# Side-chain replacements in a nanobody against an HTH LytTR-type domain

The target is an HTH LytTR-type domain-containing protein from Cytophagales.

Target sequence: MNHFSLSQHPGVHIGAHTRVQITEIVYCEGDRNYTHVHFVRRPKLTLSVTMRVLHERLGEQGFLRISRSAVVNLDYIAHYDSRQVILRNGLALPIARRRRKQVQSALESIF

Starting nanobody, numbered sequentially along the chain: EVQLVESGGGLVQPGGSLRLSCAASGFDFSIYVIAWFRQAPGKEREGVSGIRAKGGKTYYADSVKGRFTISSDNAKNTVYLQMNSLRPEDTAVYYCARQARVSRLTLDLSDYGYWGKGTLVTVSS

Backbone model:
Amino acid sequence: MNHFSLSQHPGVHIGAHTRVQITEIVYCEGDRNYTHVHFVRRPKLTLSVTMRVLHERLGEQGFLRISRSAVVNLDYIAHYDSRQVILRNGLALPIARRRRKQVQSALESIF
Amino acid sequence: EVQLVESGGGLVQPGGSLRLSCAASGFDFSIYVIAWFRQAPGKEREGVSGIRAKGGKTYYADSVKGRFTISSDNAKNTVYLQMNSLRPEDTAVYYCARQARVSRLTLDLSDYGYWGKGTLVTVSS
């Protein structure tokens, strides 16, 4: 049987002994020393870890840092241009000016 | 629920043609790579060709370039593999698979998380 069909993966540890499924995460938002994890169907979770640490725990594949304060799940990108990413829920997130080349290159290599 | 349903396999003579279909459902068809893999008896499963409908990017294993063509019909959520100039070494079960995450198009088996049941292609004289 296909190991990935409908099976629930054990999730990713994101901090404070909390594990979540990658598919539940839409994007992460940085707020000083806290990071807010935004989900598809449940309230956001606030963690006392930095964005850098959280991104490392989520892994480089499938998540893209677009600014100091935002990491997006590539699975939830609806549109993008040189200045912003628009998620499937309609939220527009700006791409930091200093990251625009890097982010555009990453998005173009995928899309 | 992600579903991938292959069809179009069968018996064909060397030099013949077949078209495989993969009907997809349960996800945003346009953004994920969908690819064909194949597995001959006693061999490891290997990548054949892949496509991402958004942007139109395609990729082919060297062994099938020029003979196989991958395409998609976004209105039907269906990917096709046109296989021409078939050879006995193309005999295998062909699997449709979806990339586990949105990422760069590769035919690395470990990047694929959803699989169809497969359709048998036999090329025999």

Every structure and every effect on binding described here was predicted by computation, and none was measured.

## Asp28→Gly + Tyr112→His

The first variant combined Asp28→Gly in CDR1 with Tyr112→His in CDR3 and was a poorer predicted binder than the starting nanobody. Asp28 had formed a salt bridge with the target's Arg88, which glycine, having no side chain, cannot make. Tyr112 had no consistent contact with the target. The lost charge pair was a plausible cause, but the variant could not be placed reliably on the target, and the two effects could not be separated. The starting sequence remained the working design.

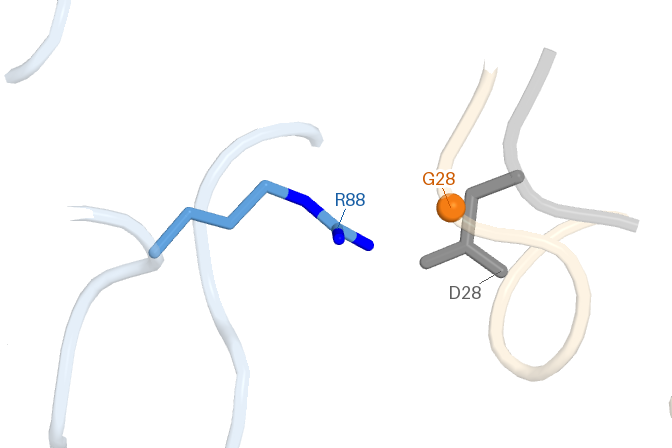
Asp28→Gly beside the target's Arg88, with the old side chain in gray, the new one in orange and target residues in blue. Throughout, dashed lines are the polar contacts of just the one model drawn; the text counts only contacts that most of the models share.

## Arg52→Ile + Lys54→Trp

With Arg52→Ile + Lys54→Trp, both in CDR2, computed binding went down. Arg52 had hydrogen-bonded to the backbone of the target's Ile110 and lain against Ile110 and Phe111, the last residues of that chain. The binder's Lys54 had also rested on Phe111. Both new side chains were hydrophobic, like this patch, but isoleucine cannot supply arginine's hydrogen bond, and tryptophan needs much more room than lysine. Either might have mattered, as no dependable model of the complex emerged. The pair was discarded.

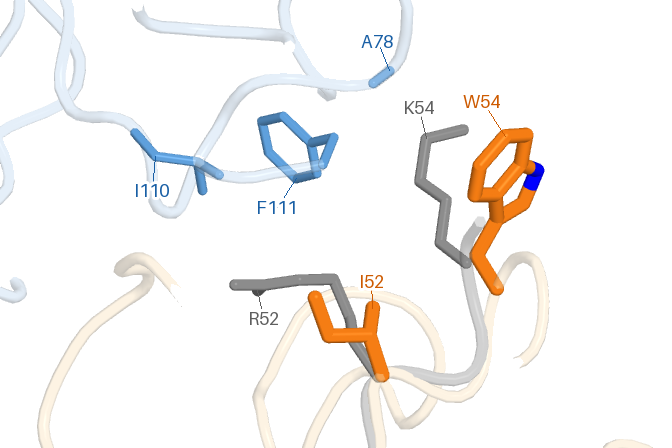
Arg52→Ile + Lys54→Trp overlaid on the earlier design's pose, with the target's Ala78, Ile110 and Phe111.

## Arg101→Val + Tyr112→Trp

The CDR3 variant Arg101→Val + Tyr112→Trp came out behind in the prediction. Arg101 had reached across the target's surface, touching Gly62 and hydrogen-bonding to its backbone, hydrogen-bonding to Asn73, and forming a salt bridge with Asp75. A short, nonpolar valine can reproduce none of those polar interactions. Their loss seemed the likelier explanation, although the binding position was uncertain and a contribution from Trp112 could not be excluded. Neither replacement was kept.

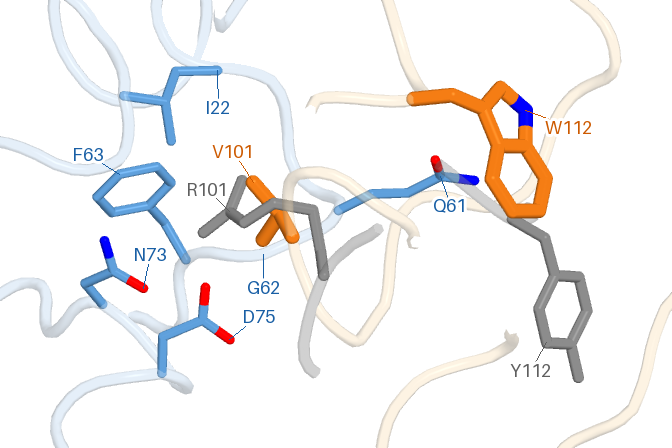
Arg101→Val + Tyr112→Trp, with target residues including Gly62, Asn73 and Asp75.

## Arg52→Ile + Lys57→Arg

Predicted affinity was lower for Arg52→Ile + Lys57→Arg, and the working design stayed as it was. Lys57, in CDR2, had touched the target's Phe111 and hydrogen-bonded to the backbone of Glu108 and Ser109. These residues lie at the end of a helix, where free carbonyl groups tend to welcome a positive side chain. Arginine preserved the charge but altered its reach and shape, while Ile52 again removed the group that had bonded to the target's Ile110. The two losses involving Ile52 cast suspicion on it, but neither variant isolated it or gave a trustworthy complex.

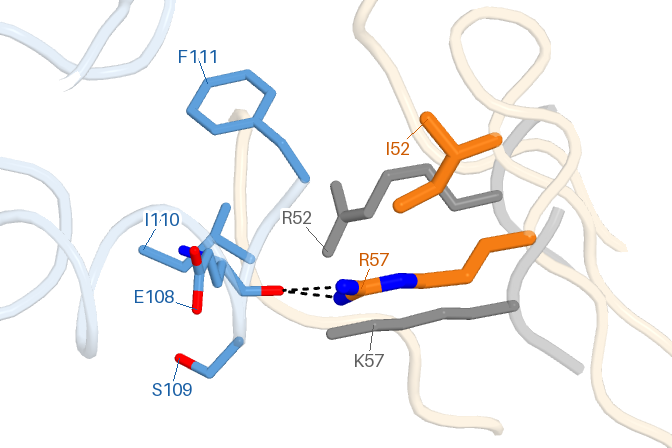
Arg52→Ile + Lys57→Arg beside the target's Glu108, Ser109, Ile110 and Phe111.

## Asp28→Ser + Arg104→Ser

Asp28→Ser + Arg104→Ser gave a predicted loss and was set aside. Serine can form hydrogen bonds, but it lacks the charge with which Asp28 had paired with the target's Arg88. Arg104, in CDR3, had only grazed the target's Ser109 and Ile110, and a much shorter side chain would probably fall short of them. With the variant's placement unresolved, the loss could not be assigned to either position.

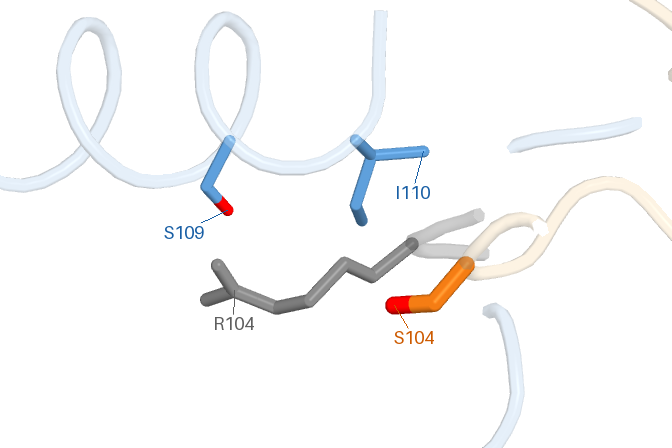
Arg104→Ser near the target's Ser109 and Ile110.

## Tyr112→Arg

On its own, Tyr112→Arg made the nanobody a poorer predicted binder. Tyr112 had no persistent partner on the target and the variant had no well-defined binding position, so contacts did not explain the result. The aromatic ring may have helped support CDR3 in a particular shape. Tyrosine was retained, and its apparent sensitivity was a further reason for caution about the earlier pairs that had changed it.

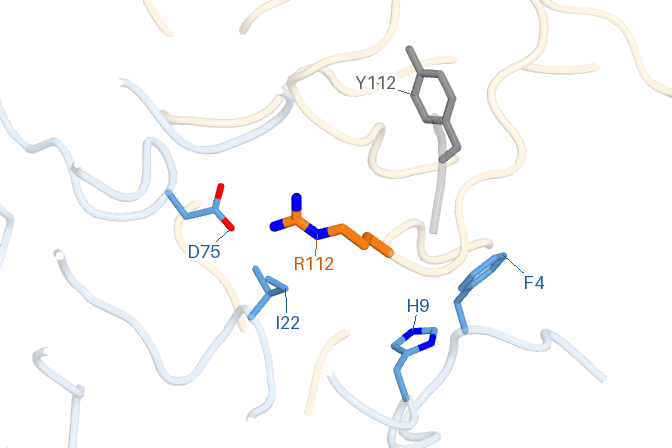
Tyr112→Arg overlaid on the earlier design's pose, with the target's Phe4, His9, Ile22 and Asp75.

## Val102→Trp

Computed binding fell with Val102→Trp in CDR3. Val102 had nestled against the target's Leu74, Asp75 and Phe111, with its own backbone hydrogen-bonded to Asp75. A backbone bond requires the loop to approach closely, which limits the space for a side chain. The large indole ring probably did not fit, though the model was too uncertain to show a clash. Valine stayed.

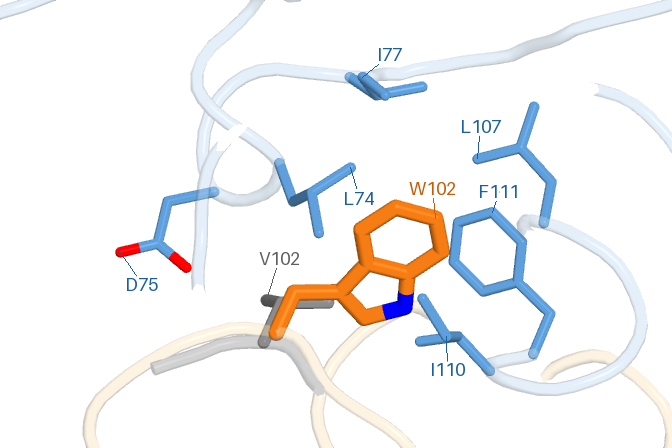
Val102→Trp among target residues including Leu74, Asp75 and Phe111.

## Asp28→Glu

The replacement Asp28→Glu came out ahead in the prediction and entered the working design. Where aspartate had formed a salt bridge with the target's Arg88, glutamate lay against that residue without a salt bridge in this model. Glutamate keeps the negative charge and adds a methylene group, so it may have offered more surface to the long arginine side chain while remaining attracted to it. That reading was consistent with the losses seen in the pairs containing the small, neutral Gly28 and Ser28.

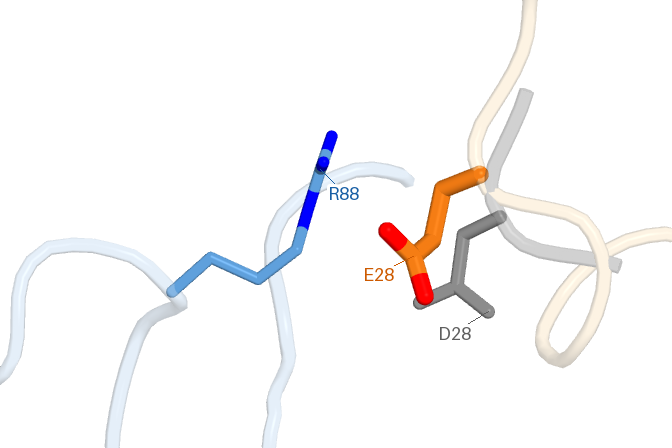
Asp28→Glu beside the target's Arg88.

## Arg104→Trp

Predicted affinity was far lower after Arg104→Trp. In the working design, which now carried Glu28, Arg104 hydrogen-bonded to the target's Ser109. Tryptophan exchanged a long, flexible, charged side chain for a rigid ring system, and the complex could no longer be modelled with confidence. Together with the earlier pair containing Ser104, this suggested that arginine's reach and polar tip suited the site. Arg104 was kept.

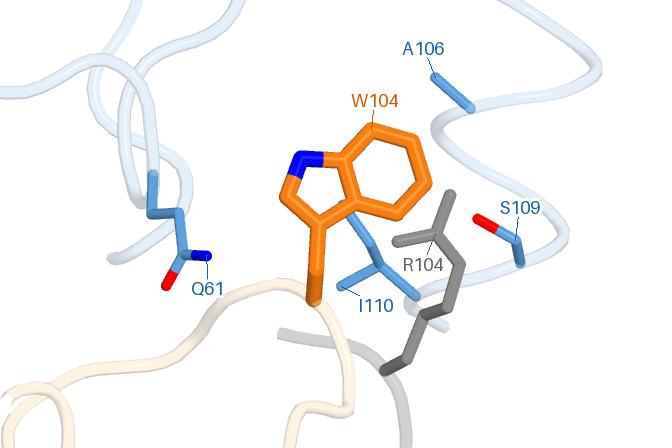
Arg104→Trp with the target's Gln61, Ala106, Ser109 and Ile110.

## Gly55→Tyr

Gly55→Tyr, in CDR2, left computed binding essentially unchanged. Glycine had only brushed the target's Phe111, whereas tyrosine settled against it. At the same time, the binder's neighboring Lys54 lost its contact with Phe111. One contact appeared to have been traded for another, and the replacement was not carried forward.

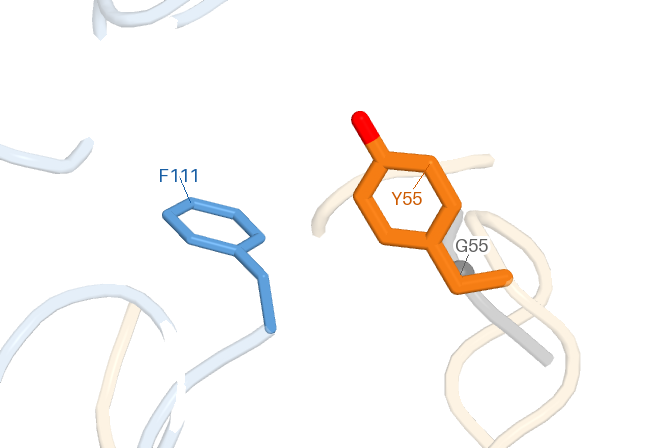
Gly55→Tyr beside the target's Phe111.

## Gly55→Ile

At the same position, Gly55→Ile produced a large predicted loss, and glycine was retained. No reliable arrangement showed whether isoleucine could improve on glycine's slight contact with the target's Phe111. Bulk alone was an unlikely cause, because the larger tyrosine had been tolerated. Isoleucine branches at its β-carbon, next to the backbone, and may have been incompatible with a loop conformation that glycine and tyrosine could both adopt.

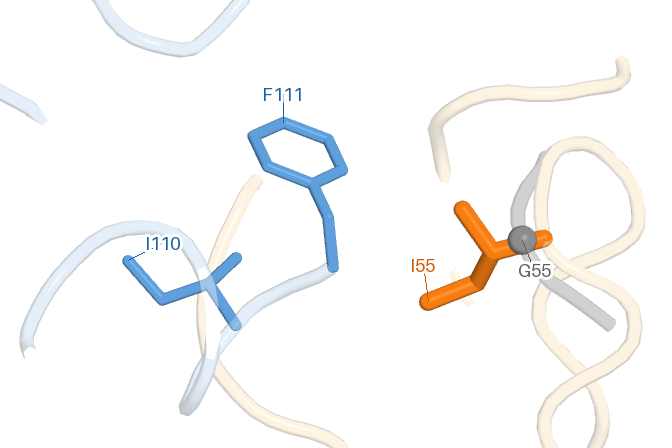
Gly55→Ile overlaid on the earlier design's pose, with the target's Ile110 and Phe111.

## Lys54→Met

The Lys54→Met variant was a better predicted binder and became the working design. In the preceding working design, Lys54 had hydrogen-bonded to the backbone of the target's Ala78 and leaned on Phe111. Methionine gave up the hydrogen bond but kept the contact with Phe111. It is long and flexible like lysine but uncharged, so it probably sat beside the aromatic ring without the cost of drawing a charge partly out of water. A hydrogen bond can be worth less than that cost.

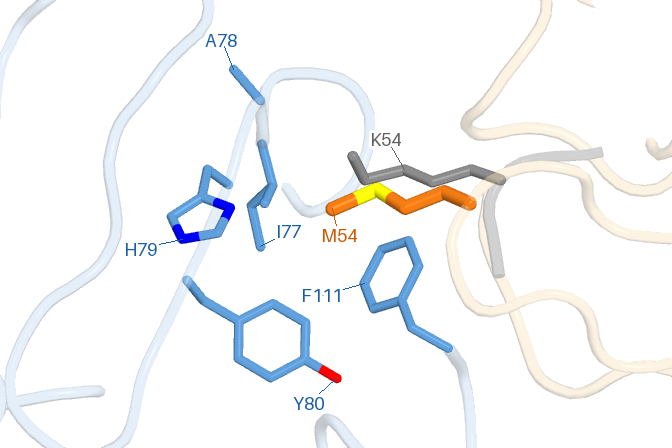
Lys54→Met with target residues including Ala78, Tyr80 and Phe111.

## Val102→Ile

Val102→Ile sent computed binding sharply down. The replacement added just one methylene group to the residue that touched the target's Leu74, Asp75 and Phe111, yet the variant had no convincing position on the target. Since tryptophan had also lost here, the simplest inference was that valine already filled the available space. Extra volume may have displaced the loop and its backbone hydrogen bond to Asp75. The working design kept Val102.

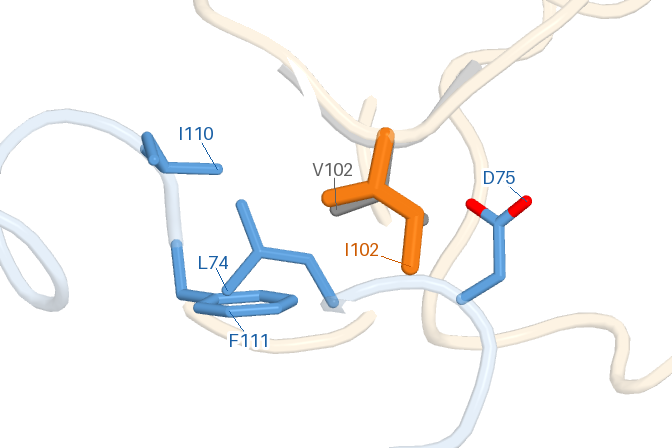
Val102→Ile with the target's Leu74, Asp75, Ile110 and Phe111.

## Val33→Ala + Ser103→Leu

Val33→Ala in CDR1 and Ser103→Leu in CDR3 together gave a predicted gain, and both joined the working design. Position 33 made no lasting contact with the target before or after. Ser103 had only skimmed the target's Ile110, whereas the larger leucine lay against Gln61, whose side chain has a nonpolar stem.

Other binder contacts shifted too. Lys57 lost its hydrogen bond to the backbone of the target's Ser109 but came to rest against Ser109 and Ile110, and Arg101 gained contact with the target's Ile22. This suggested a small resettling of the interface. Leucine supplied a visible new contact, but alanine might have let the loops adjust, so the gain belonged to the pair.

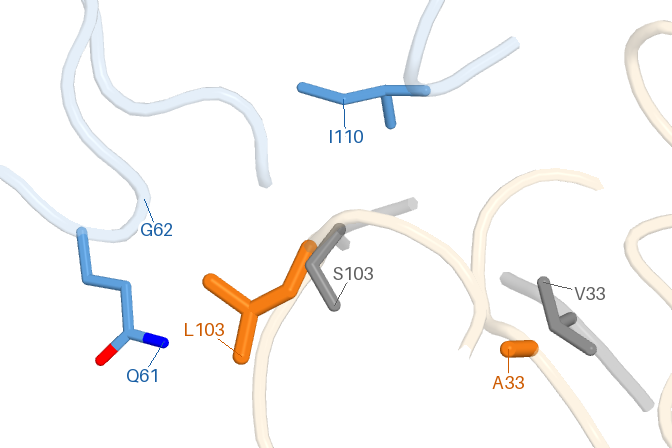
Val33→Ala + Ser103→Leu, with the target's Gln61, Gly62 and Ile110.

## Leu103→Pro

With Leu103→Pro, the variant fell far behind in the prediction and was dropped. Proline lacks the reach with which leucine had met the target's Gln61, and its ring restricts the backbone. That restriction came directly after the binder's Arg101 and Val102, so it may have disturbed their contacts as well. The modelled complex was too uncertain to confirm this.

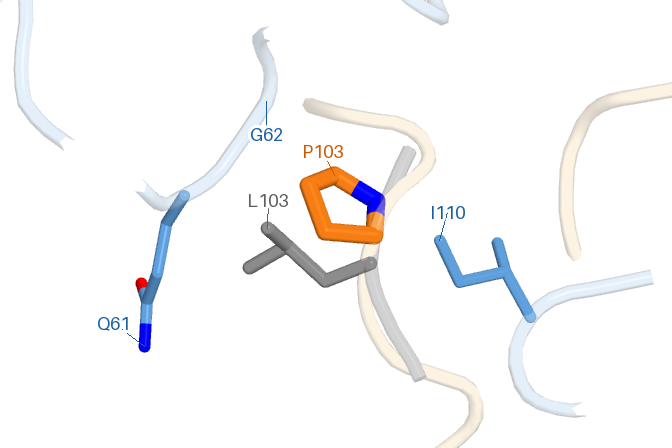
Leu103→Pro near the target's Gln61, Gly62 and Ile110.

## Met54→Val

Predicted affinity was lower with Met54→Val. In the current working design, Met54 touched both Tyr80 and Phe111 of the target. The shorter valine kept Phe111 but no longer reached Tyr80. Hydrophobic character alone therefore seemed insufficient: the comparisons with lysine and valine pointed to a side chain that was both uncharged and long. Methionine remained in place.

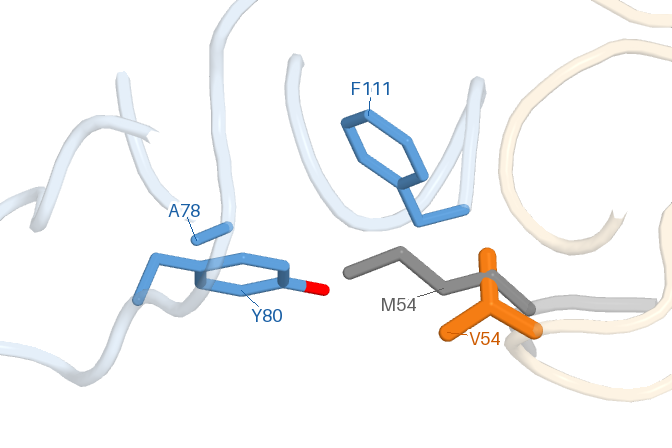
Met54→Val with the target's Ala78, Tyr80 and Phe111.

## Arg52→Gly + Leu103→Tyr

The variant Arg52→Gly + Leu103→Tyr was a much poorer predicted binder and was not adopted. Glycine removed the side chain that had hydrogen-bonded to the backbone of the target's Ile110 and covered parts of Ile110 and Phe111. Tyrosine put a larger, stiffer group where leucine had met the target's Gln61. No secure binding position was found, and either replacement could have been responsible.

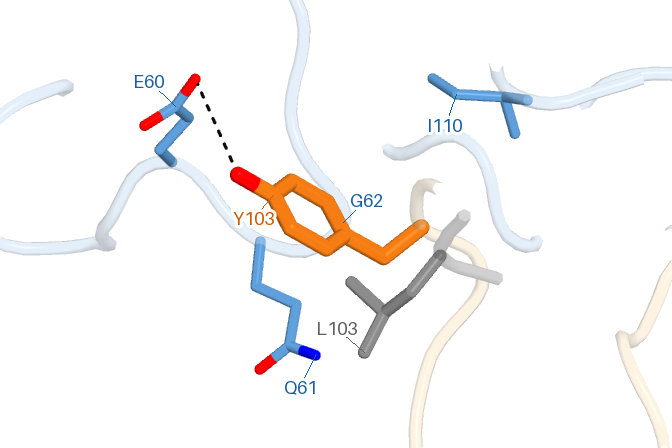
Leu103→Tyr with the target's Glu60, Gln61, Gly62 and Ile110.

## The final design and the target's preferences

The best design carried Asp28→Glu + Val33→Ala + Lys54→Met + Ser103→Leu. It was a far better predicted binder than the starting nanobody, although confidence in its modelled interface was only moderate.

Final sequence: EVQLVESGGGLVQPGGSLRLSCAASGFEFSIYAIAWFRQAPGKEREGVSGIRAMGGKTYYADSVKGRFTISSDNAKNTVYLQMNSLRPEDTAVYYCARQARVLRLTLDLSDYGYWGKGTLVTVSS

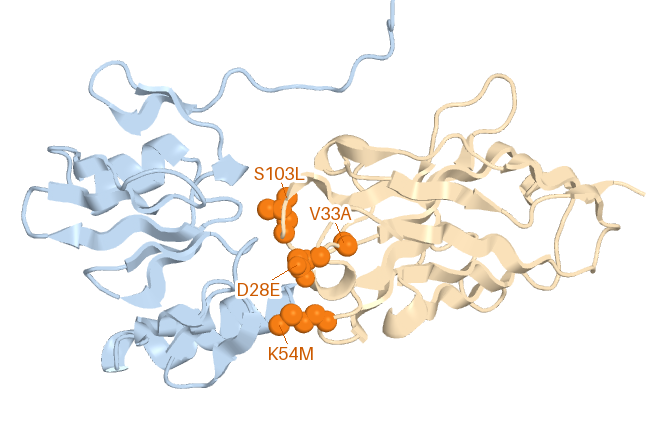
The whole final complex, with the target in pale blue, the binder in pale orange and the side chains that differ from the start as orange spheres.

The predictions favored a binder built around the target's Asp75 and Phe111. Asp75 formed a salt bridge with the binder's Arg101, hydrogen-bonded to Tyr32 and the backbone of Val102, and touched Ile31. Arg101 also bonded to the target's Gly62 and Asn73, a role suited to a long, positive hydrogen-bond donor. Position 102, lodged between the two anchor residues, was best served by a compact valine.

Around the target's Phe111, the predictions favored a long, uncharged methionine at binder position 54, able to reach Tyr80 as well. The models placed the positive Arg52 and Lys57 against the backbone at the end of the target's helix, although these residues were changed only in pairs. Elsewhere, glutamate was favored at binder position 28, where in the final model it both lay against the target's Arg88 and formed a salt bridge with it. Leu103, facing the target's Gln61, was favored in combination with Ala33.

The predictions argued against enlarging Val102, shortening Met54 to valine, and placing isoleucine at 55, proline at 103, tryptophan at 104 or arginine at 112. Every variant that removed the charge at binder position 28, 52 or 101 also lost predicted affinity, always alongside a second replacement, which made those charges prudent to keep.